Biochemist: A phenylalanine on a helix marks this site on a nucleotidyltransferase domain-containing protein from Thermoprotei. The binder is a nanobody, and numbering is sequential along each chain.

The target: MSINYYEVELEKVKEAVREVLEKYDYILIAVIFGSVLRRRIVRDVDIGIITSRPLAFRELTEIASQLEEKLSVEIDIVPLEEAPPLLRYKALSEGLIVINRDPKKYHYLLSEAFMELNDFEISLKMASKKPGVQ

The starting nanobody: QVQLQESGGGLVQAGGSLRLSCAASGTTNYFFNMGWYRQAPGKERELVASISFDGSTNYADSVKGRFTISRDNAKNTVYLQMNSLKPEDTAVYYCAVGPGMRSFSAEYYAYWGQGTQVTVSS

Computed backbone of the complex, before any changes:
């Protein structure tokens, strides 16, 4: 597998993501998540979104292309409502919030993802483990 | 909600070929990234190949030049053409789909098939 790595600065990523994505009224929530929060050298920048309507692939690639042009790094845009519950939870709980036009939906989806991960039986087992350890 | 059905596995001699298919059906709006993973006994599940909605592909180094991933967006179906098969390719092959544009990690895939066995005899 051929893998490219990019050097990025989180503050420049945050500024670019806000500047590009805020122009799209259908983007209700946008978060930066994944390795860029912890490292300057990454394979890509992950951006989680929650939108007022489903997007076509071309709509996602158009946004990603604008960000790639500004940042010179590969961009992965992830519609969080369709993501696995663990990924959605990590993105919403640990992610850097760049756009939040719907705080009630943000908290609803975060709580829903947490509940999907921690059903009654799993919650009992997870309560015996140290918080915050992956 | 989303169903993935793999087919095309089986027993084949080394040097032979197989073609895997996986049809995705259901109510999600996001079949953007589709892929094939495999898992041999006692090993972790690993990416074999992935393909995005626009046809961009990614392959594990161990299969480059031998395997070809393709998709039919009208049918939400992904294919894996496996040529020049080796005993080391023996594994259960899983189809997976996810909403991201790119993914190298299994955690990004929301839906998984039940798997189809591929066995390559020497």
């Amino acid at each position: 597998m051929s893998i490219n790595y990019y050097e990025v600065e989180l503050e420049k990523v945050k500024e670019a993501v806000r500047e590009v994505l805020e122009k799209y009224d259908y983007i209700l929530i946008a978060v930066i998540f994944g390795s860029v929060l912890r490292r300057r050298i990454v394979r890509d920048v992950d951006i989680g979104i929650i939108t007022s309507r489903p997007l076509a692939f071309r709509e996602l690639t158009e946004i990603a292309s604008q960000l790639e042009e500004k940042l010179s790094v590969e961009i992965d845009i992830v519609p969080l409502e369709e993501a696995p519950p663990l990924l959605r939870y990590k993105a919403l709980s640990e992610g850097l919030i760049v756009i939040n036009r719907d705080p009630k939906k943000y908290h609803y989806l975060l709580s829903e993802a947490f509940m999907e991960l921690n059903d009654f039986e799993i919650s009992l087992k997870m309560a015996s483990k140290k918080p915050g350890v992956q | 909600q989303v169903q993935l059905q793999e087919s095309g596995g089986g027993l084949v001699q080394a040097g032979g070929s197989l073609r895997l298919s996986c049809a995705a059906s259901g109510t999600t709006n996001y079949f953007f990234n589709m892929g094939w993973y495999r898992q041999a006994p006692g090993k972790e599940r690993e990416l074999v190949a992935s393909i995005s909605f626009d046809g961009s592909t990614n392959y594990a180094d161990s299969v480059k030049g031998r395997f070809t991933i393709s998709r039919d967006n009208a049918k939400n179906t992904v294919y894996l053409q496996m040529n020049s098969l080796k005993p080391e390719d023996t594994a259960v092959y899983y189809c997976a789909v996810g909403p991201g544009m790119r993914s190298f990690s299994a955690e990004y895939y929301a839906y998984w098939g039940q798997g189809t066995q591929v066995t390559v005899s020497s």

Structural biologist: That is target Phe57, near a strand carrying Asp76 and Ile77. All structures and binding changes here come from a model's assessment of each variant's interface, and none is measured. Our reference is the best design so far.

Biochemist: Suppose F53E/S56R goes into the binder. What happens to binding?

Structural biologist: It is predicted to improve, making this the reference. In CDR2, Glu53 lies against target Phe57 as the phenylalanine did, while Arg56 grazes target Glu74. Binder Asn29 also gains a hydrogen bond to target Glu82. These small shifts single out neither substitution.

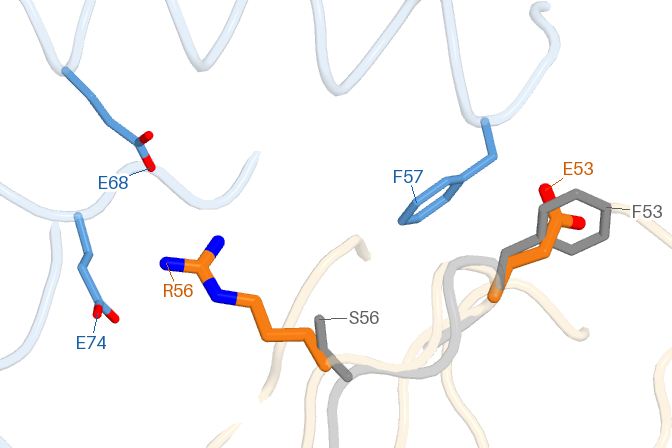
F53E/S56R near target Phe57, Glu68 and Glu74, with old side chains gray, new ones orange and target residues blue. In every panel, a dashed line is a polar contact in that particular model; only those that persist from model to model count as bonds in the text.

Biochemist: Tell me what F32Y/M101F/F104M/Y108L does to affinity.

Structural biologist: Lowers it, in the model. Tyr32 adds hydrogen bonds to the target backbone, but position 101 loses its backbone bond to target Asp76. Met104 largely leaves target Arg43 and Asp44, and Leu108 gives up target Phe33 and Asp46. The CDR3 losses may outweigh the gain.

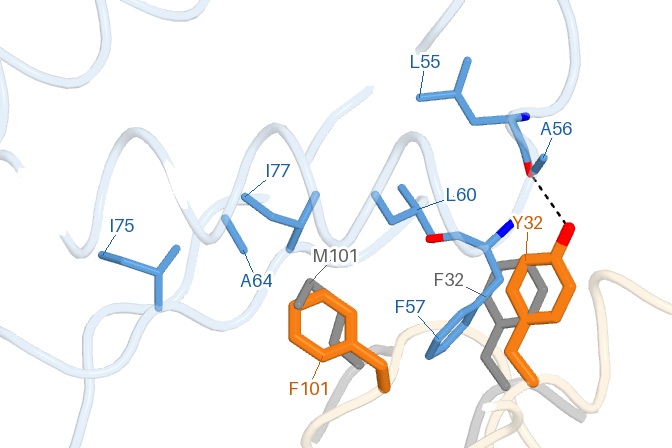
M101F and F32Y near target Leu55, Phe57 and Ile77.

Biochemist: How does F32R/Y59E bind compared with the reference?

Structural biologist: More weakly, by prediction. In CDR1, Arg32 forms a salt bridge with target Glu82 but loses target Ala56, while Glu59 stays peripheral. A charged group probably suits the greasy patch at target Phe57 and Leu60 less than a phenyl ring does.

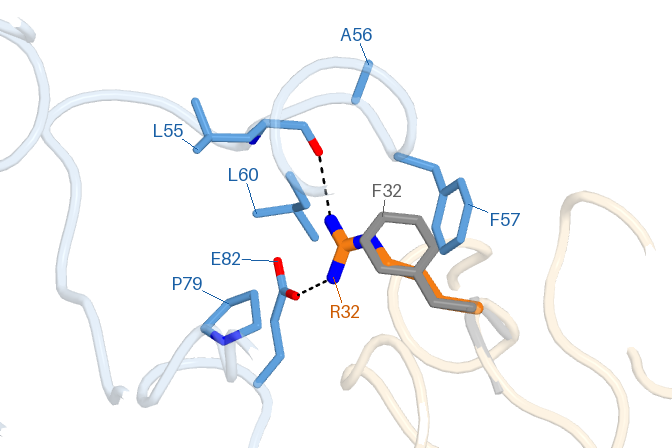
F32R near target Ala56, Phe57, Leu60 and Glu82.

Biochemist: Suppose we introduce G100S/M101I/S105R. What happens?

Structural biologist: Predicted binding improves, and all three CDR3 substitutions carry forward. Ser100 hydrogen-bonds to target Asp76. Ile101 keeps the methionine's contacts with target Phe57, Leu60 and Thr61, and adds a backbone-to-backbone bond with target Ile77, perhaps because branching near the backbone favors an extended chain. Arg105 pairs with target Asp44 and Asp46, where serine had no lasting partner.

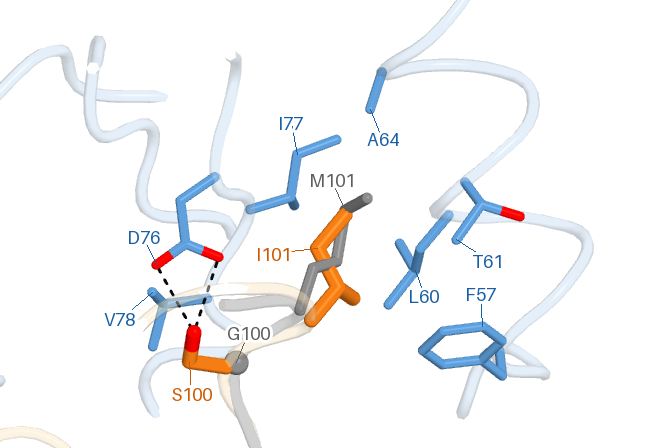
M101I and G100S near target Leu60, Asp76 and Ile77.

Biochemist: What does Y30W/S52A/D54Y/I101V do to affinity?

Structural biologist: Lowers it sharply, by prediction. The model cannot place this variant reliably, so the cause is unclear. In the reference, Tyr30 rests on target Pro54, Pro79 and Glu82, and Ile101 spans helix and strand. Enlarging one and shortening the other might spoil both fits.

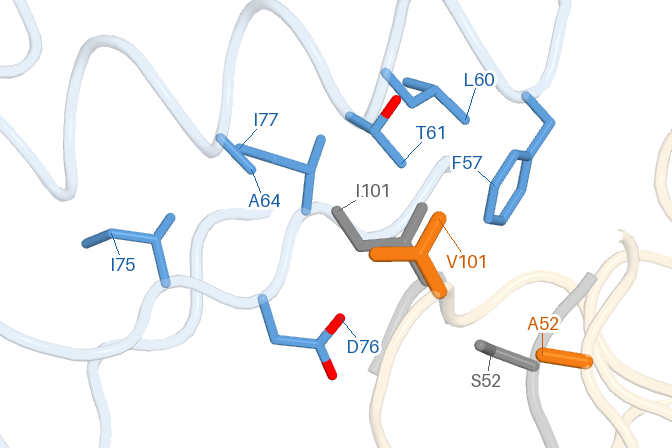
I101V and S52A with target Phe57, Leu60 and Ile77.

Biochemist: Describe how N33M/Y108F/Y109F/A110S compares with the reference.

Structural biologist: It is predicted to bind more tightly and becomes the reference. Phe108 gives up the tyrosine's hydrogen bond to target Asp46 but stays against target Phe33, Val78 and Leu87, so the hydroxyl looks dispensable. Ser110 adds a bond to the backbone of target Glu82. Met33 and Phe109 make little or no contact.

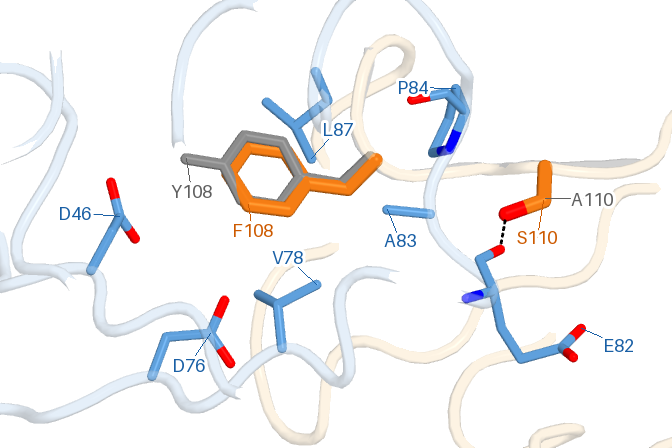
Y108F and A110S near target Asp46, Val78, Glu82 and Leu87.

Biochemist: What would happen with F31V/F104S/A106E?

Structural biologist: Little change is predicted, so the reference stays. None of these positions holds a lasting target contact before or after, which may explain their tolerance.

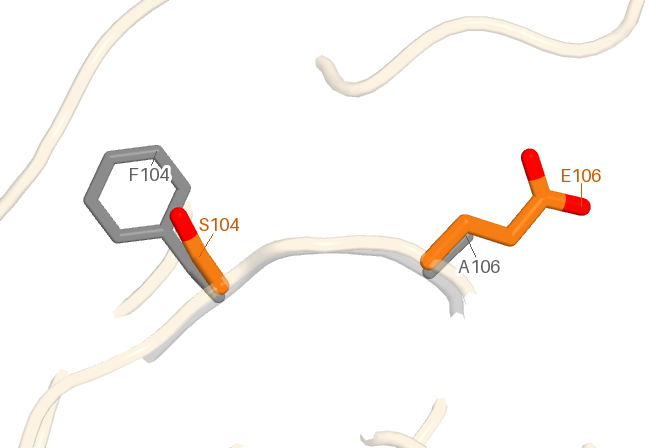
F104S and A106E, with no target residue close enough to draw.

Biochemist: Tell me how F32W/S103R affects affinity.

Structural biologist: Modelled affinity falls. Trp32 reaches further, to target Leu55 and Pro79, and Arg103 forms salt bridges with target Asp44, Asp46 and Glu74. Yet binder Ile101 loses both its packing and its backbone bond with target Ile77. The bulkier residues may gain their contacts by pulling CDR3 off the strand.

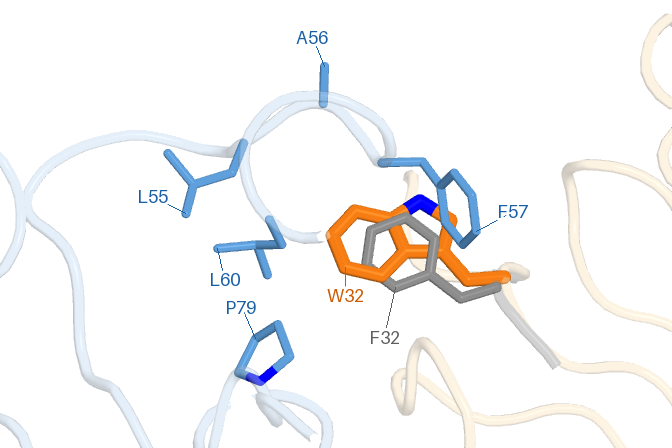
F32W near target Leu55, Phe57 and Pro79.

Biochemist: How does Y30D/I101V/R105I compare?

Structural biologist: It is expected to bind far more weakly. Asp30 loses the tyrosine's bond to the backbone of target Leu55 and puts negative charge beside target Glu82. Val101 loses target Asp76 and Ile77, and Ile105 forfeits both salt bridges. Any of these could contribute.

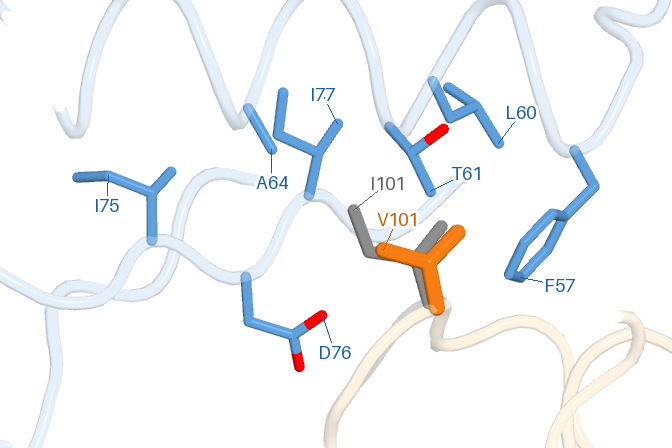
I101V near target Leu60, Asp76 and Ile77.

Biochemist: Suppose the binder carries S100A/R102F/F109R.

Structural biologist: Predicted binding weakens greatly, with no dependable placement to interpret. In the reference, Arg102 pairs with target Glu68 and bonds to the backbone of target Ile75, while Ser100 bonds to target Asp76. Phenylalanine and alanine side chains can do none of that, though Arg109 may also matter.

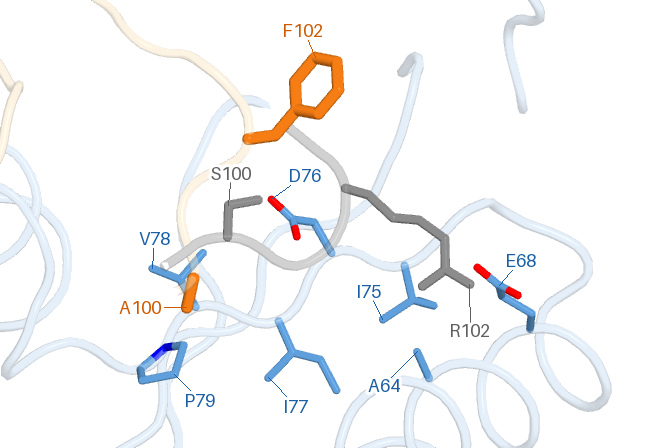
R102F and S100A laid onto the reference pose, near target Glu68, Ile75 and Asp76.

Biochemist: What does Y30R/R102K/F109G do to affinity?

Structural biologist: Lowers it, the model suggests. Lys102 keeps the salt bridge to target Glu68 but loses the bond to target Ile75, hinting that arginine's forked tip supplies more than charge. Arg30 loses target Pro79, Gly109 remains marginal, and binder Phe108 slips off target Phe33.

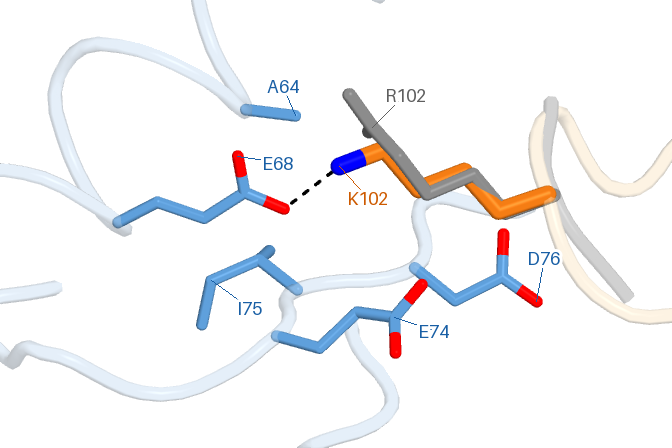
R102K near target Glu68, Ile75 and Asp76.

Biochemist: Describe the binding of I101L/S103G/S110V.

Structural biologist: It is computed to be weaker than the reference's. Leu101 reproduces the isoleucine's contacts, and Gly103 adds a backbone bond to target Asp76. However, Val110 lacks the hydroxyl that bonded to target Glu82, and binder Arg102 loses target Glu68 and Ile75. Those polar losses seem the likelier cause.

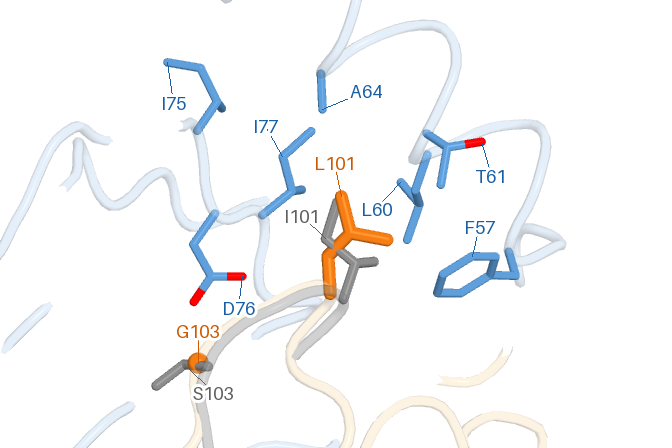
I101L and S103G near target Leu60, Asp76 and Ile77.

Biochemist: What if we introduce T28D/N29I/R102H?

Structural biologist: A large drop in binding is predicted, and the new contacts are too uncertain to read. Asp28 puts an acid where threonine bonded to target Glu82, and histidine is probably too short and too weakly charged to replace Arg102. Binder Asn29 only brushed target Pro54.

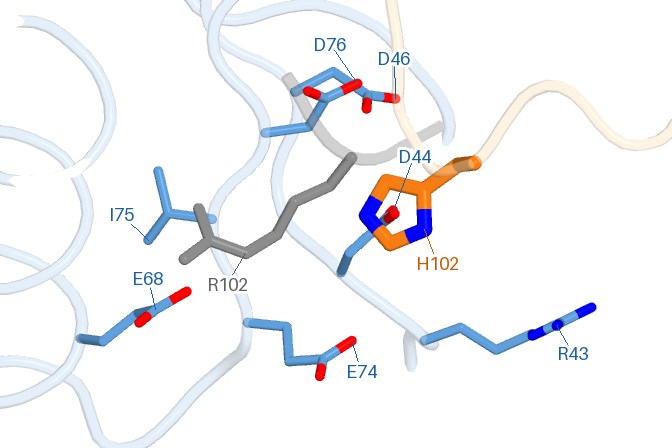
R102H laid onto the reference pose, with target Glu68, Ile75 and Asp76.

Biochemist: Tell me what T28N/F32M/E53V/E107K does to affinity.

Structural biologist: Lowers it greatly, in the prediction. Asn28 loses the bond to target Glu82, and Met32 keeps target Phe57 but leaves Ala56 and Leu60. Val53 and Lys107 touch what their predecessors did. The backbone bond from binder Ile101 to target Ile77 also goes, so the disturbance appears to extend beyond CDR1.

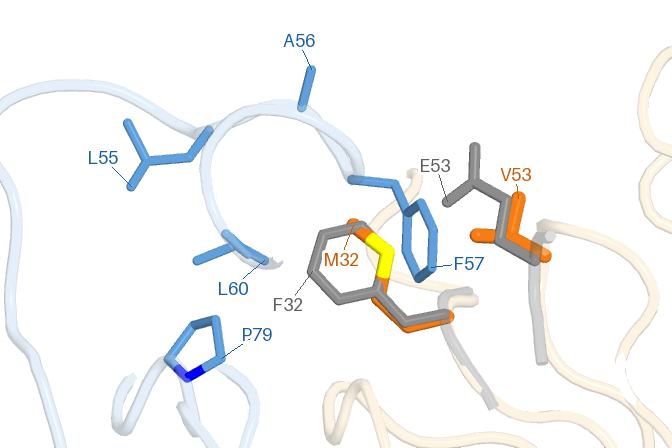
F32M and E53V near target Ala56, Phe57 and Leu60.

Biochemist: How does F32I/F108L compare with the reference?

Structural biologist: Its modelled binding is far weaker. Ile32 loses target Ala56 and Leu60, and Leu108 loses target Phe33. Both remain hydrophobic, so the reach and flat face of a ring probably matter at one or both positions.

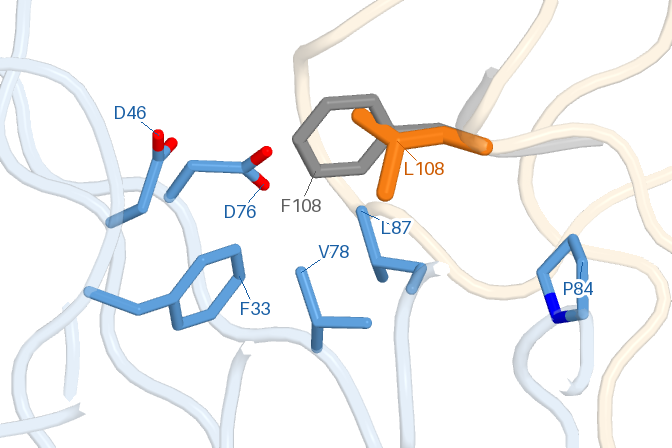
F108L near target Phe33, Val78 and Leu87.

Biochemist: Suppose D54W/S100G/S103T goes in.

Structural biologist: Binding is expected to weaken. Trp54 adds contact with target Arg58 and Thr103 leans on target Asp76, but Gly100 loses the serine's bond to that aspartate. Binder Ile101 and Arg102 also lose their bonds to target Ile77 and Ile75, possibly because glycine loosens the loop.

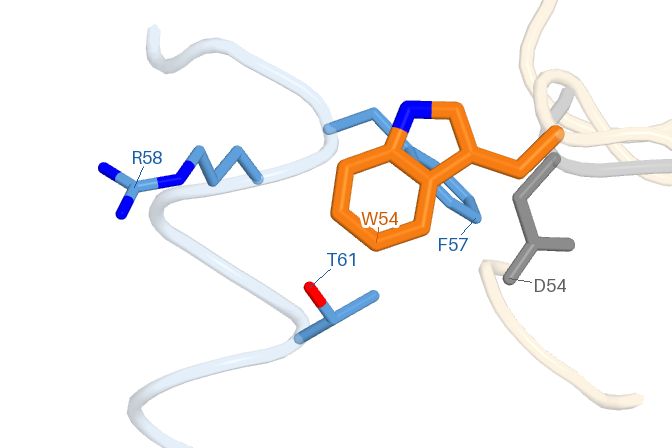
D54W near target Phe57, Arg58 and Thr61.

Biochemist: What does S100M/I101M/R102F/F109V do to affinity?

Structural biologist: Lowers it, by prediction. Met100 loses the bond to target Asp76, Met101 reaches target Ala64 but drops the bond to target Ile77, and Phe102 loses target Glu68 and Ile75. Val109 stays peripheral. This variant still docks, so R102F does not always abolish the modelled pose.

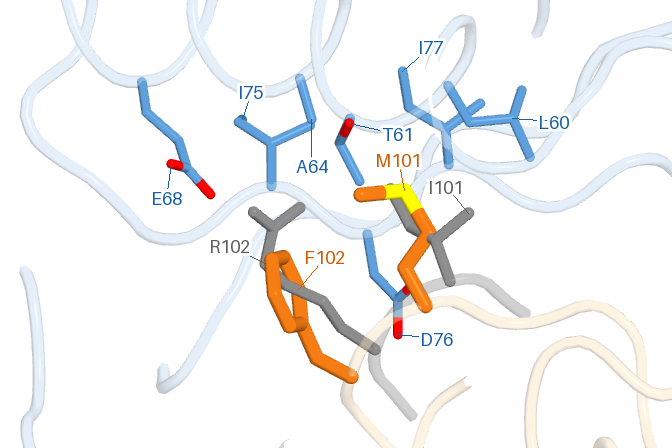
I101M and R102F near target Ala64, Glu68 and Ile77.

Biochemist: Which design comes out best overall?

Structural biologist: The one combining F53E/S56R, G100S/M101I/S105R and N33M/Y108F/Y109F/A110S. It is predicted to bind far better than the start, with a confidently modelled interface.

Its sequence: QVQLQESGGGLVQAGGSLRLSCAASGTTNYFFMMGWYRQAPGKERELVASISEDGRTNYADSVKGRFTISRDNAKNTVYLQMNSLKPEDTAVYYCAVGPSIRSFRAEFFSYWGQGTQVTVSS

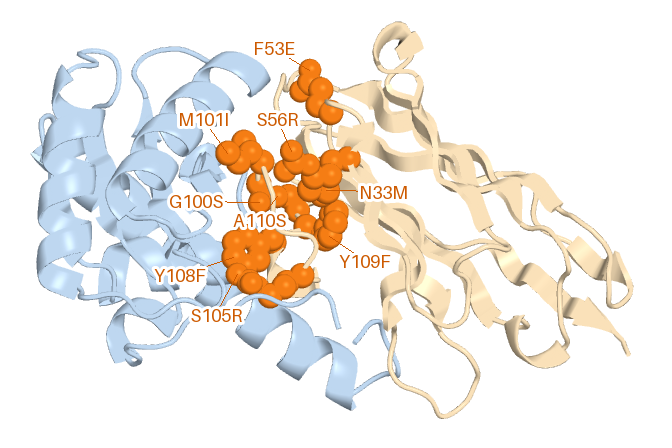
The final complex, with the target pale blue, the binder pale orange and side chains differing from the start as orange spheres.

Biochemist: So what does this target want from a binder?

Structural biologist: The predictions favor a CDR3 held along the target strand: Ser100 bonding to target Asp76, Ile101 packing against the helix while pairing with target Ile77, and Arg102 linking target Glu68 and Ile75. Arg105 complements target Asp44 and Asp46.

They also favor phenylalanine at binder positions 32 and 108, covering the hydrophobic patches around target Phe57 and Val78. Tyr30 lies on target Pro79, and the small hydroxyl residues Thr28 and Ser110 bond to target Glu82. Since substitutions came in groups, each preference is an inference.

The predictions argue against acids at binder positions 28 and 30, aliphatic replacements for those two phenylalanines, and replacing Arg102. Extra bulk or salt bridges appear to be a poor trade when CDR3 loses its hydrogen bonds to the strand.